User: The target is a maltose/galactoside acetyltransferase domain-containing protein from Colpodellida.

Target sequence: MDLIREKDGASRRRRFENEEFRKMVSGELYRVDELLNSGLREAKIICEAYNNRRAADVSAAANMPLLRMLFGAVGEGSFIEPPLRVDYGFNTELGRDVYMNYDTVILDVAPVKIGSFVKFGPGVHIYTAGHPLDPQQRKDKLEYGQPITIEDNVWVGGRVCVMPGVTIGRNSVIGAGSVVTKSIPPDCVAVGVPCKVVRKLPTTDGQDQNGNGQDEVKGA

Starting nanobody: QVQLQESGGGLVQAGGSLRLSCAASGRVEDLGNVGWYRQAPGKERELVATIFKNGWTYYADSVRGRFTIARDNAKNTVYLQMNSLNPEDTAVYYCNARELIPGYGDLPDYWGQGTQVTVSS

Computed backbone of the complex, before any changes:
Amino acid sequence: MDLIREKDGASRRRRFENEEFRKMVSGELYRVDELLNSGLREAKIICEAYNNRRAADVSAAANMPLLRMLFGAVGEGSFIEPPLRVDYGFNTELGRDVYMNYDTVILDVAPVKIGSFVKFGPGVHIYTAGHPLDPQQRKDKLEYGQPITIEDNVWVGGRVCVMPGVTIGRNSVIGAGSVVTKSIPPDCVAVGVPCKVVRKLPTTDGQDQNGNGQDEVKGA
Amino acid sequence: QVQLQESGGGLVQAGGSLRLSCAASGRVEDLGNVGWYRQAPGKERELVATIFKNGWTYYADSVRGRFTIARDNAKNTVYLQMNSLNPEDTAVYYCNARELIPGYGDLPDYWGQGTQVTVSS
Repeated sequence: MDLIREKDGASRRRRFENEEFRKMVSGELYRVDELLNSGLREAKIICEAYNNRRAADVSAAANMPLLRMLFGAVGEGSFIEPPLRVDYGFNTELGRDVYMNYDTVILDVAPVKIGSFVKFGPGVHIYTAGHPLDPQQRKDKLEYGQPITIEDNVWVGGRVCVMPGVTIGRNSVIGAGSVVTKSIPPDCVAVGVPCKVVRKLPTTDGQDQNGNGQDEVKGA
Repeated sequence: QVQLQESGGGLVQAGGSLRLSCAASGRVEDLGNVGWYRQAPGKERELVATIFKNGWTYYADSVRGRFTIARDNAKNTVYLQMNSLNPEDTAVYYCNARELIPGYGDLPDYWGQGTQVTVSS
């Protein structure tokens, strides 16, 4: 902690923006070099400080300075139950009033954007990272990233894995234990392995339902 | 099989603009990341810009603020708007697309044949 001067993750990120970093966030194959590895260690140090505080010292006010040091942005009212683990932290941005329950893991080699009013159940895993399917490229220690977006007011159930390149549309609900391999449209309930839409939700304010065939599930 | 065709290259004076198009055809069901690359004489091919399946973008520092990448899903086409061109932008421009395997993302690449951009001083 004493060697980390920056008060926010966006400022911290600038120290790591070399050639391999550019490949990492641009969708090219990359390798973790010494600089990127030091970024991983720095996130571990911040997460250790976050996760090892005494229960009496855990509060929204006490948590926020560490979360802002870790993440690229964190909106007001957001709260994350420890323990939390991330790869870099500074490639992740959170909106306002985000709640994450215990054991969240965010592998943010590529950008992760989490909107406002998002809720995570315990043990949610966000995976932007992957390794090549080609065996030789894996032996060569190549990796890739694909950005993930979780839009406003999404509820991600416990023990959900969100896979690289996925967008979960606003207001949607992801059932506990799901593996989200494809993007999910807004205003839906999706469940399963692989995760699939099983229901549409009523749309939010501002949608006229009159005369458009009624959006309720008939026969259910 | 996906096929990519670049168009919109040509000769332009410094300070000018061009818009490149990368049109995808064939079985274009789920075109994933699309990148524009360029190769100047005697240089290695370099990434210029990426548009990811979910709309995120990336730009090389040498073109940031001057170039804009955009996707039109209705036309299965990705555009590269190039403004404030200078002679160092002279190159053959290639588009590259990768299909996504849901959950794992490491796909066969498809490349266009390239389009020449020449910027005169």

Expert: All structures and binding changes here are computed by a model, not measured.

User: What does N54Q/R98K do to the nanobody?

Expert: Predicted affinity decreases, so the starting design remains the template. In CDR2, Gln54 keeps asparagine's hydrogen bond to the target's Pro147 backbone, packs against that proline and also bonds to the Gly165 backbone. Lys98, like arginine, only grazes target Gly27. Binder Trp56 loses its hydrogen bond to target Thr149, but packing is gained elsewhere, so the contacts don't clearly explain the decrease.

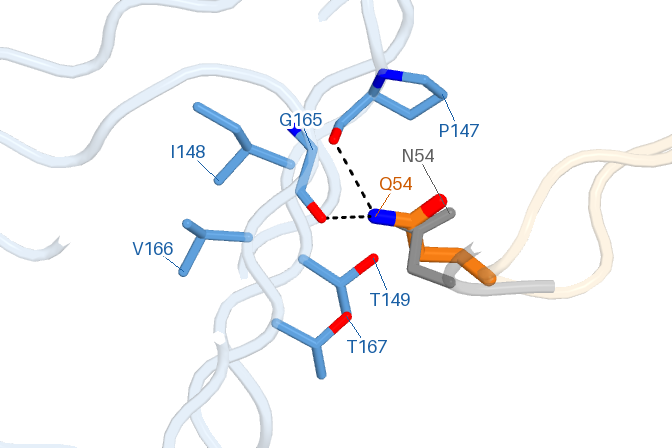
N54Q, with the old side chain gray, the new one orange and target residues, including Pro147 and Gly165, blue. Only one of the repeated predictions is pictured each time, with dashes for its possible hydrogen bonds; the text follows the consensus of the predictions, so the two can differ.

User: And G32A/N54Q?

Expert: This candidate scores above the start and becomes the template. Gln54 makes the same two hydrogen bonds and packs against target Pro147 and Thr149. In CDR1, Ala32 brushes target Gln146, where glycine had no steady contact. The pose shifts, bringing binder Leu100, Tyr104 and Leu107 against target Pro164, Leu133 and Gln146, respectively, though Trp56 again loses its bond. Both candidates contain Gln54, so their difference presumably comes from adding Ala32 or keeping Arg98.

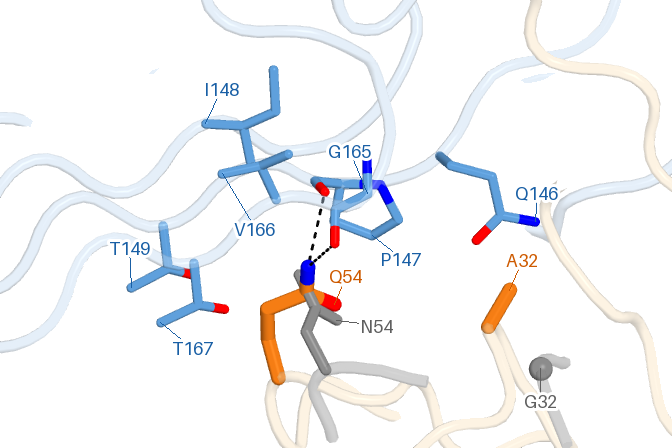
G32A/N54Q with target Gln146, Pro147, Thr149 and Gly165.

User: What about Y104I/L107D?

Expert: It is disfavored by the calculation. In CDR3, Ile104 rests on target Leu133 as tyrosine did, but Asp107 gives up leucine's packing against target Tyr144 and Gln146. Binder Asp106 takes over those partners, while Leu100 leaves target Pro164. A short, charged side chain probably replaces the nonpolar leucine poorly.

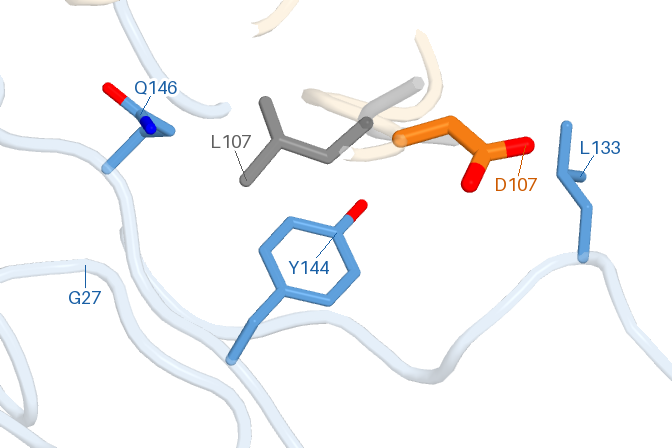
L107D with target Leu133, Tyr144 and Gln146.

User: How does P102Y/G103L fare?

Expert: It scores below the template. Tyr102 retains proline's packing against target Thr181 and Lys182, and Leu103 loses only glycine's faint contact with Thr181. The contacts explain little; proline and glycine may help shape this CDR3 loop.

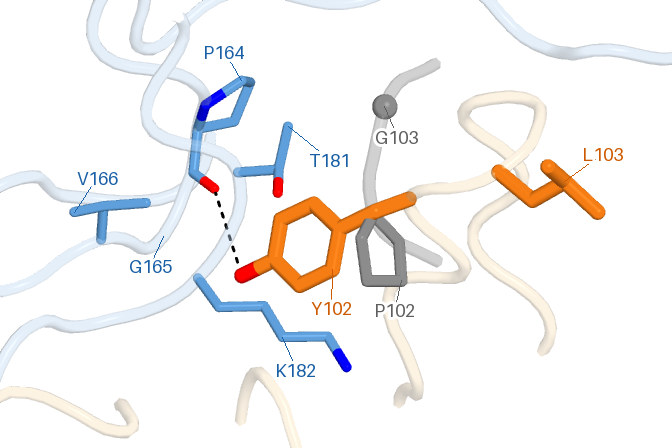
P102Y/G103L with target Thr181 and Lys182.

User: What happens with L100R/D106E?

Expert: Predicted affinity decreases sharply. In the template, Leu100 lies against target Tyr144 and Pro164, and Asp106 against target Leu133. The candidate cannot be placed reliably, so its contacts are unknown. Arginine's charge may suit that largely nonpolar patch badly, but neither edit is isolated.

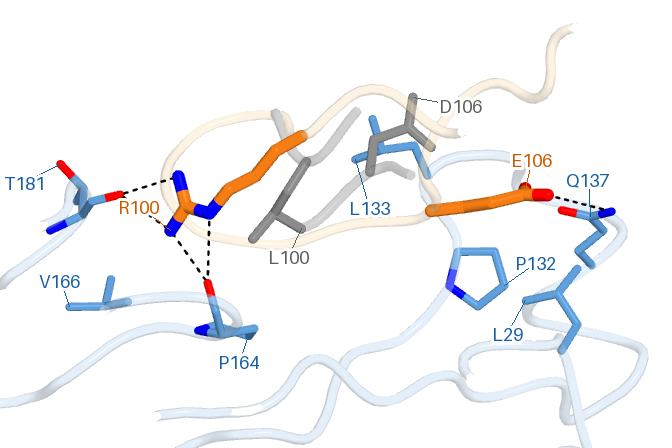
L100R/D106E with target Leu133 and Pro164.

User: And F52L/P102A?

Expert: The calculation strongly disfavors it and finds no dependable pose. The template's Phe52, in CDR2, spans target Ser26, Gly27, Gln146 and Pro147, while its Pro102 meets target Thr181 and Lys182. Shrinking both side chains plausibly weakens two parts of the interface at once.

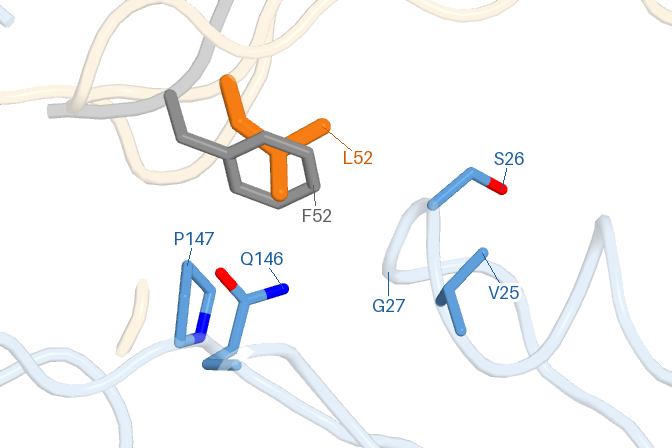
F52L with target Ser26, Gly27, Gln146 and Pro147.

User: What does F52S/L100R do?

Expert: It scores far below the template, with its placement uncertain. Small, polar serine is unlikely to cover the surface under the binder's Phe52 ring, and arginine again replaces the leucine on target Tyr144 and Pro164. Either edit could be responsible.

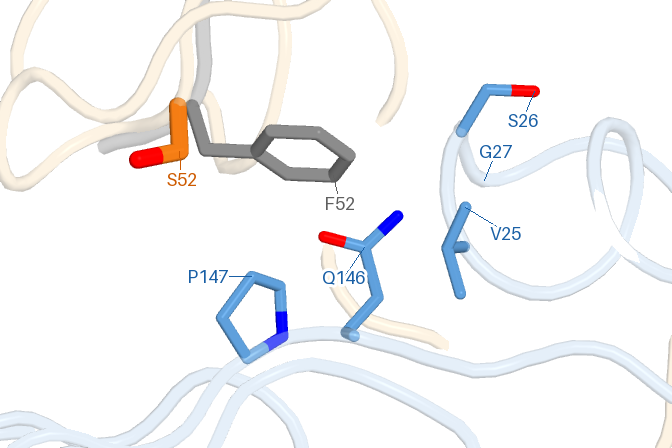
F52S laid onto the template's pose, with target Ser26, Gly27, Gln146 and Pro147.

User: How about L100I/G105L?

Expert: Predicted affinity decreases. Ile100 loses leucine's packing against target Tyr144 and Pro164 and merely skims Gly165. Leu105 lacks glycine's backbone hydrogen bond to target Tyr144, and binder Tyr104 comes off target Leu133. Side-chain shape at 100 and backbone freedom at 105 may both matter.

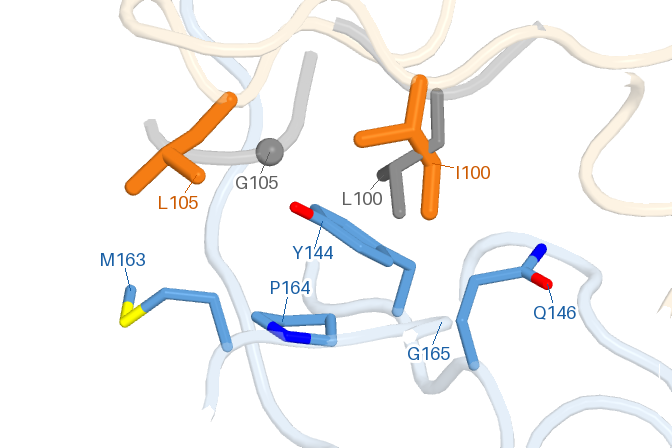
L100I/G105L with target Tyr144, Pro164 and Gly165.

User: And Y58G/Y104I?

Expert: This pair is disfavored by the calculation. Binder Tyr58 leans on target Arg22 and Ser26, whereas glycine keeps only a trace of contact with Ser26. Ile104 still meets target Leu133, making the missing ring at 58 the more visible loss, although both candidates with Ile104 score lower.

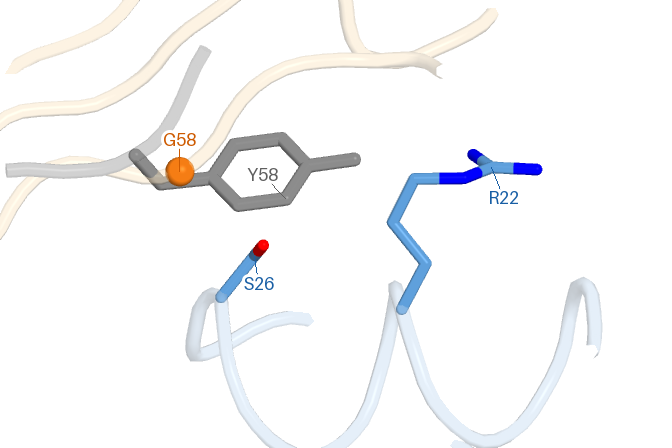
Y58G with target Arg22 and Ser26.

User: What comes of N33Q/E99R?

Expert: Predicted affinity increases, and both edits join the template. In CDR1, Gln33 keeps asparagine's hydrogen bond to target Gln146 and, being one carbon longer, adds another to the Ser26 backbone. That bridge is a plausible reason. Neither residue at binder position 99 steadily contacts the target, but the charge reversal could contribute indirectly.

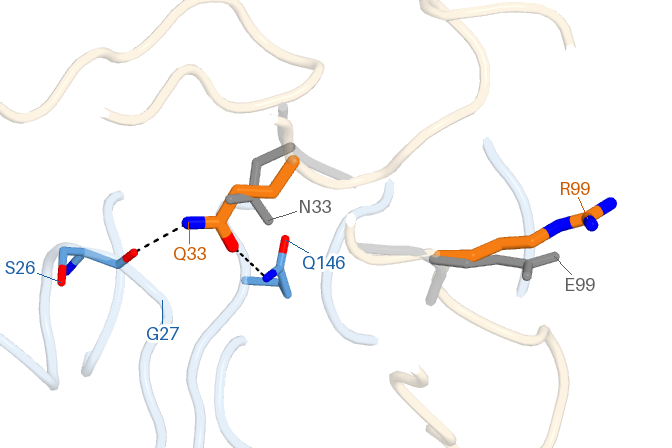
N33Q/E99R with target Ser26, Gly27 and Gln146.

User: What about F52V/L100Y?

Expert: It scores far below the new template, and no trustworthy pose emerges. Valine probably cannot reach from target Ser26 to Pro147 as phenylalanine does, and tyrosine may fit less well than leucine against target Pro164.

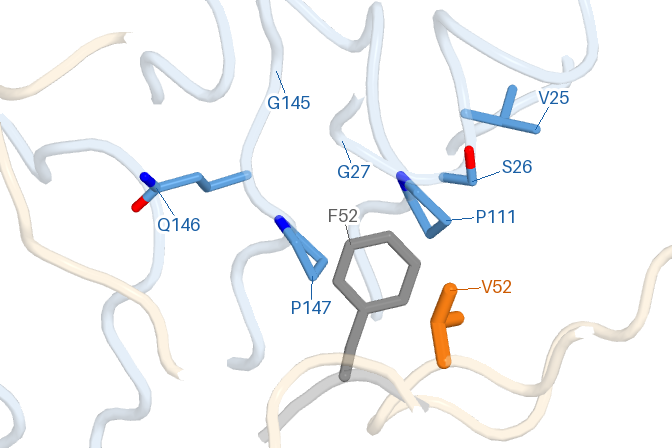
F52V with target Ser26, Gly27, Gln146 and Pro147.

User: How does R98Y/G103T fare?

Expert: Predicted affinity decreases steeply, leaving the pose unresolved. Binder Arg98 only brushes target Gly27, Glu28 and Gln146, and Gly103 hardly reaches target Thr181. Such light contacts don't explain the drop; an altered CDR3 shape might.

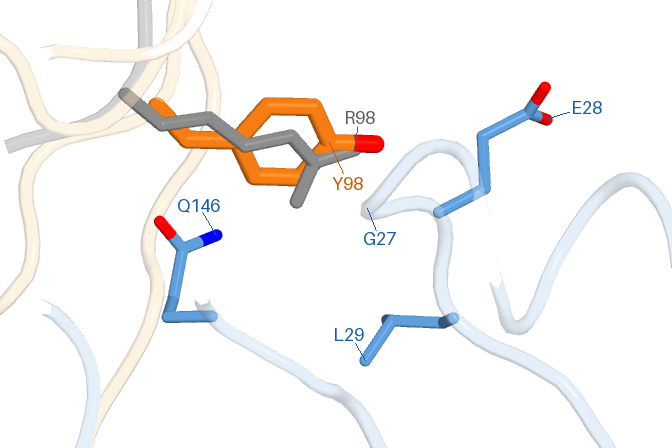
R98Y with target Gly27, Glu28 and Gln146.

User: And W56F/R98K?

Expert: The calculation favors this candidate, which becomes the template. In CDR2, Phe56 keeps tryptophan's packing against target Pro111 and Pro147 and adds Lys113, so the smaller ring may fit better. Lys98, like arginine, makes only glancing contacts. R98K also appears in the disfavored N54Q/R98K, and its own effect remains unclear.

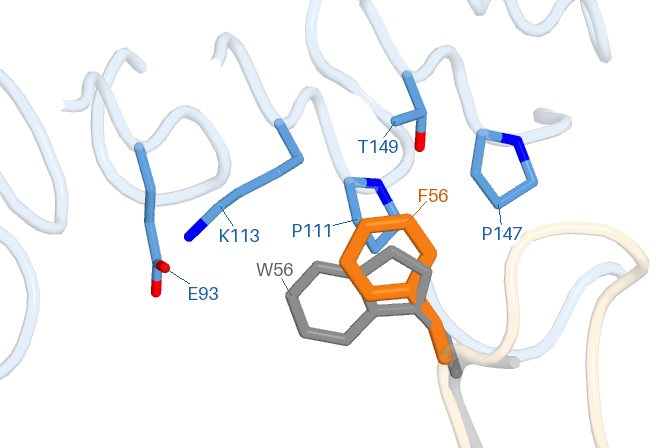
W56F with target Pro111, Lys113 and Pro147.

User: What does V34T/K53R do?

Expert: Predicted affinity is about unchanged, and the template stays. Arg53 turns lysine's faint contact with target Gly165 into a hydrogen bond to its backbone, while binder position 34 has no steady contact either way. An extra bond need not bring a net gain.

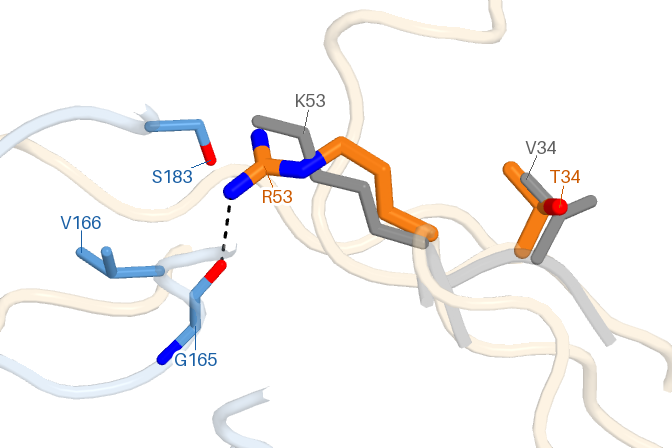
V34T/K53R with target Gly165, Val166 and Ser183.

User: How about F52L/L107G?

Expert: It is heavily disfavored by the calculation. The nanobody adopts a different pose, with Leu52 against target Arg41 and Glu42 instead of phenylalanine's usual partners. Gly107 keeps none of leucine's packing against target Tyr144 and Gln146. Together, the edits seem to remove too much support for the original pose.

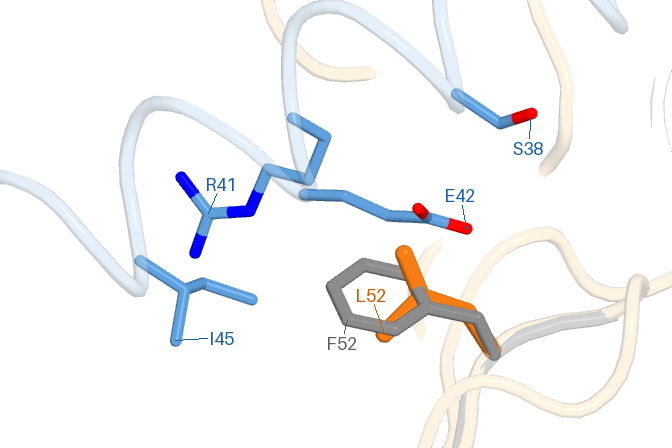
F52L with target Arg41 and Glu42, the old binder laid onto the new pose.

User: And F52Y/L107N?

Expert: Predicted affinity decreases. Tyr52 preserves phenylalanine's packing and adds hydrogen bonds to the target's Val25 and Gly27 backbone, but Asn107 loses leucine's contacts with target Tyr144 and Gln146. That loss may outweigh the new bonds, or burying the hydroxyl may carry its own cost.

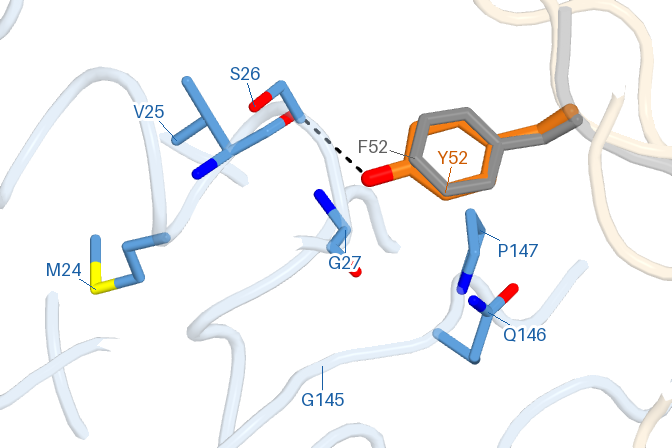
F52Y with target Val25, Gly27, Gln146 and Pro147.

User: What happens with L100Y/L107Q?

Expert: It scores below the template. Tyr100 keeps leucine's contact with target Pro164 but loses Tyr144. Gln107 retains the packing against target Tyr144 and Gln146 and adds a hydrogen bond to the latter. Reduced packing at 100 or greater polarity at 107 could explain the result.

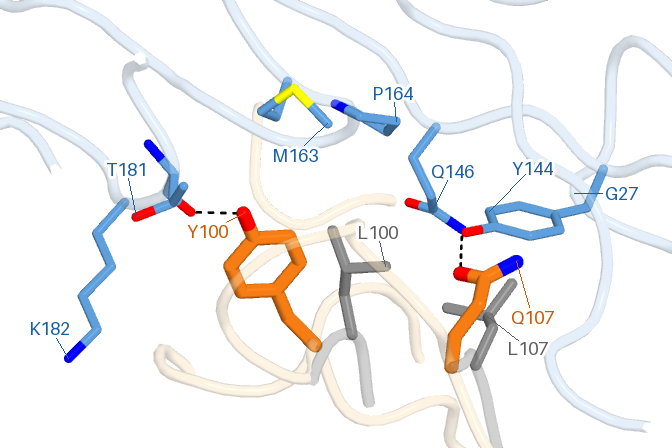
L100Y/L107Q with target Tyr144, Gln146 and Pro164.

User: Which design is best overall?

Expert: The template carrying G32A/N33Q/N54Q/W56F/R98K/E99R. It scores far above the start and has a confidently predicted interface.

Its sequence: QVQLQESGGGLVQAGGSLRLSCAASGRVEDLAQVGWYRQAPGKERELVATIFKQGFTYYADSVRGRFTIARDNAKNTVYLQMNSLNPEDTAVYYCNAKRLIPGYGDLPDYWGQGTQVTVSS

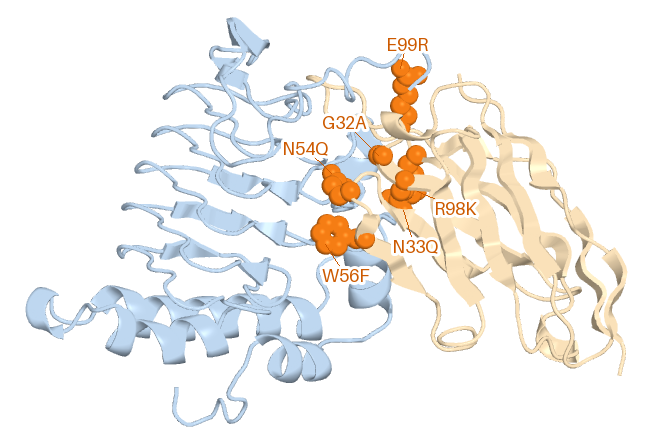
The final complex, with the target pale blue, the binder pale orange and side chains that differ from the start as orange spheres.

User: What does this target want from a binder?

Expert: The predictions favor aromatic rings in CDR2: Phe52 across target Ser26, Gly27, Gln146 and Pro147, Phe56 on target Pro111, Lys113 and Pro147, and Tyr58 on target Arg22 and Ser26. Glutamines at binder positions 33 and 54 have the reach for extra hydrogen bonds to the target backbone. In the final model, framework Tyr37 also hydrogen-bonds to target Glu28, and framework Asp61 forms a salt bridge with target Arg22.

In CDR3, they favor leucines at 100 and 107, both against target Tyr144, with Gly105 bonding to it through the backbone, Pro102 on target Lys182 and Asp106 on target Leu133.

They disfavor candidates that remove the ring at 52 or 58, replace either leucine, or enlarge Gly103 or Gly105, even when new hydrogen bonds appear. Because the edits come in pairs, each single-position preference remains an inference.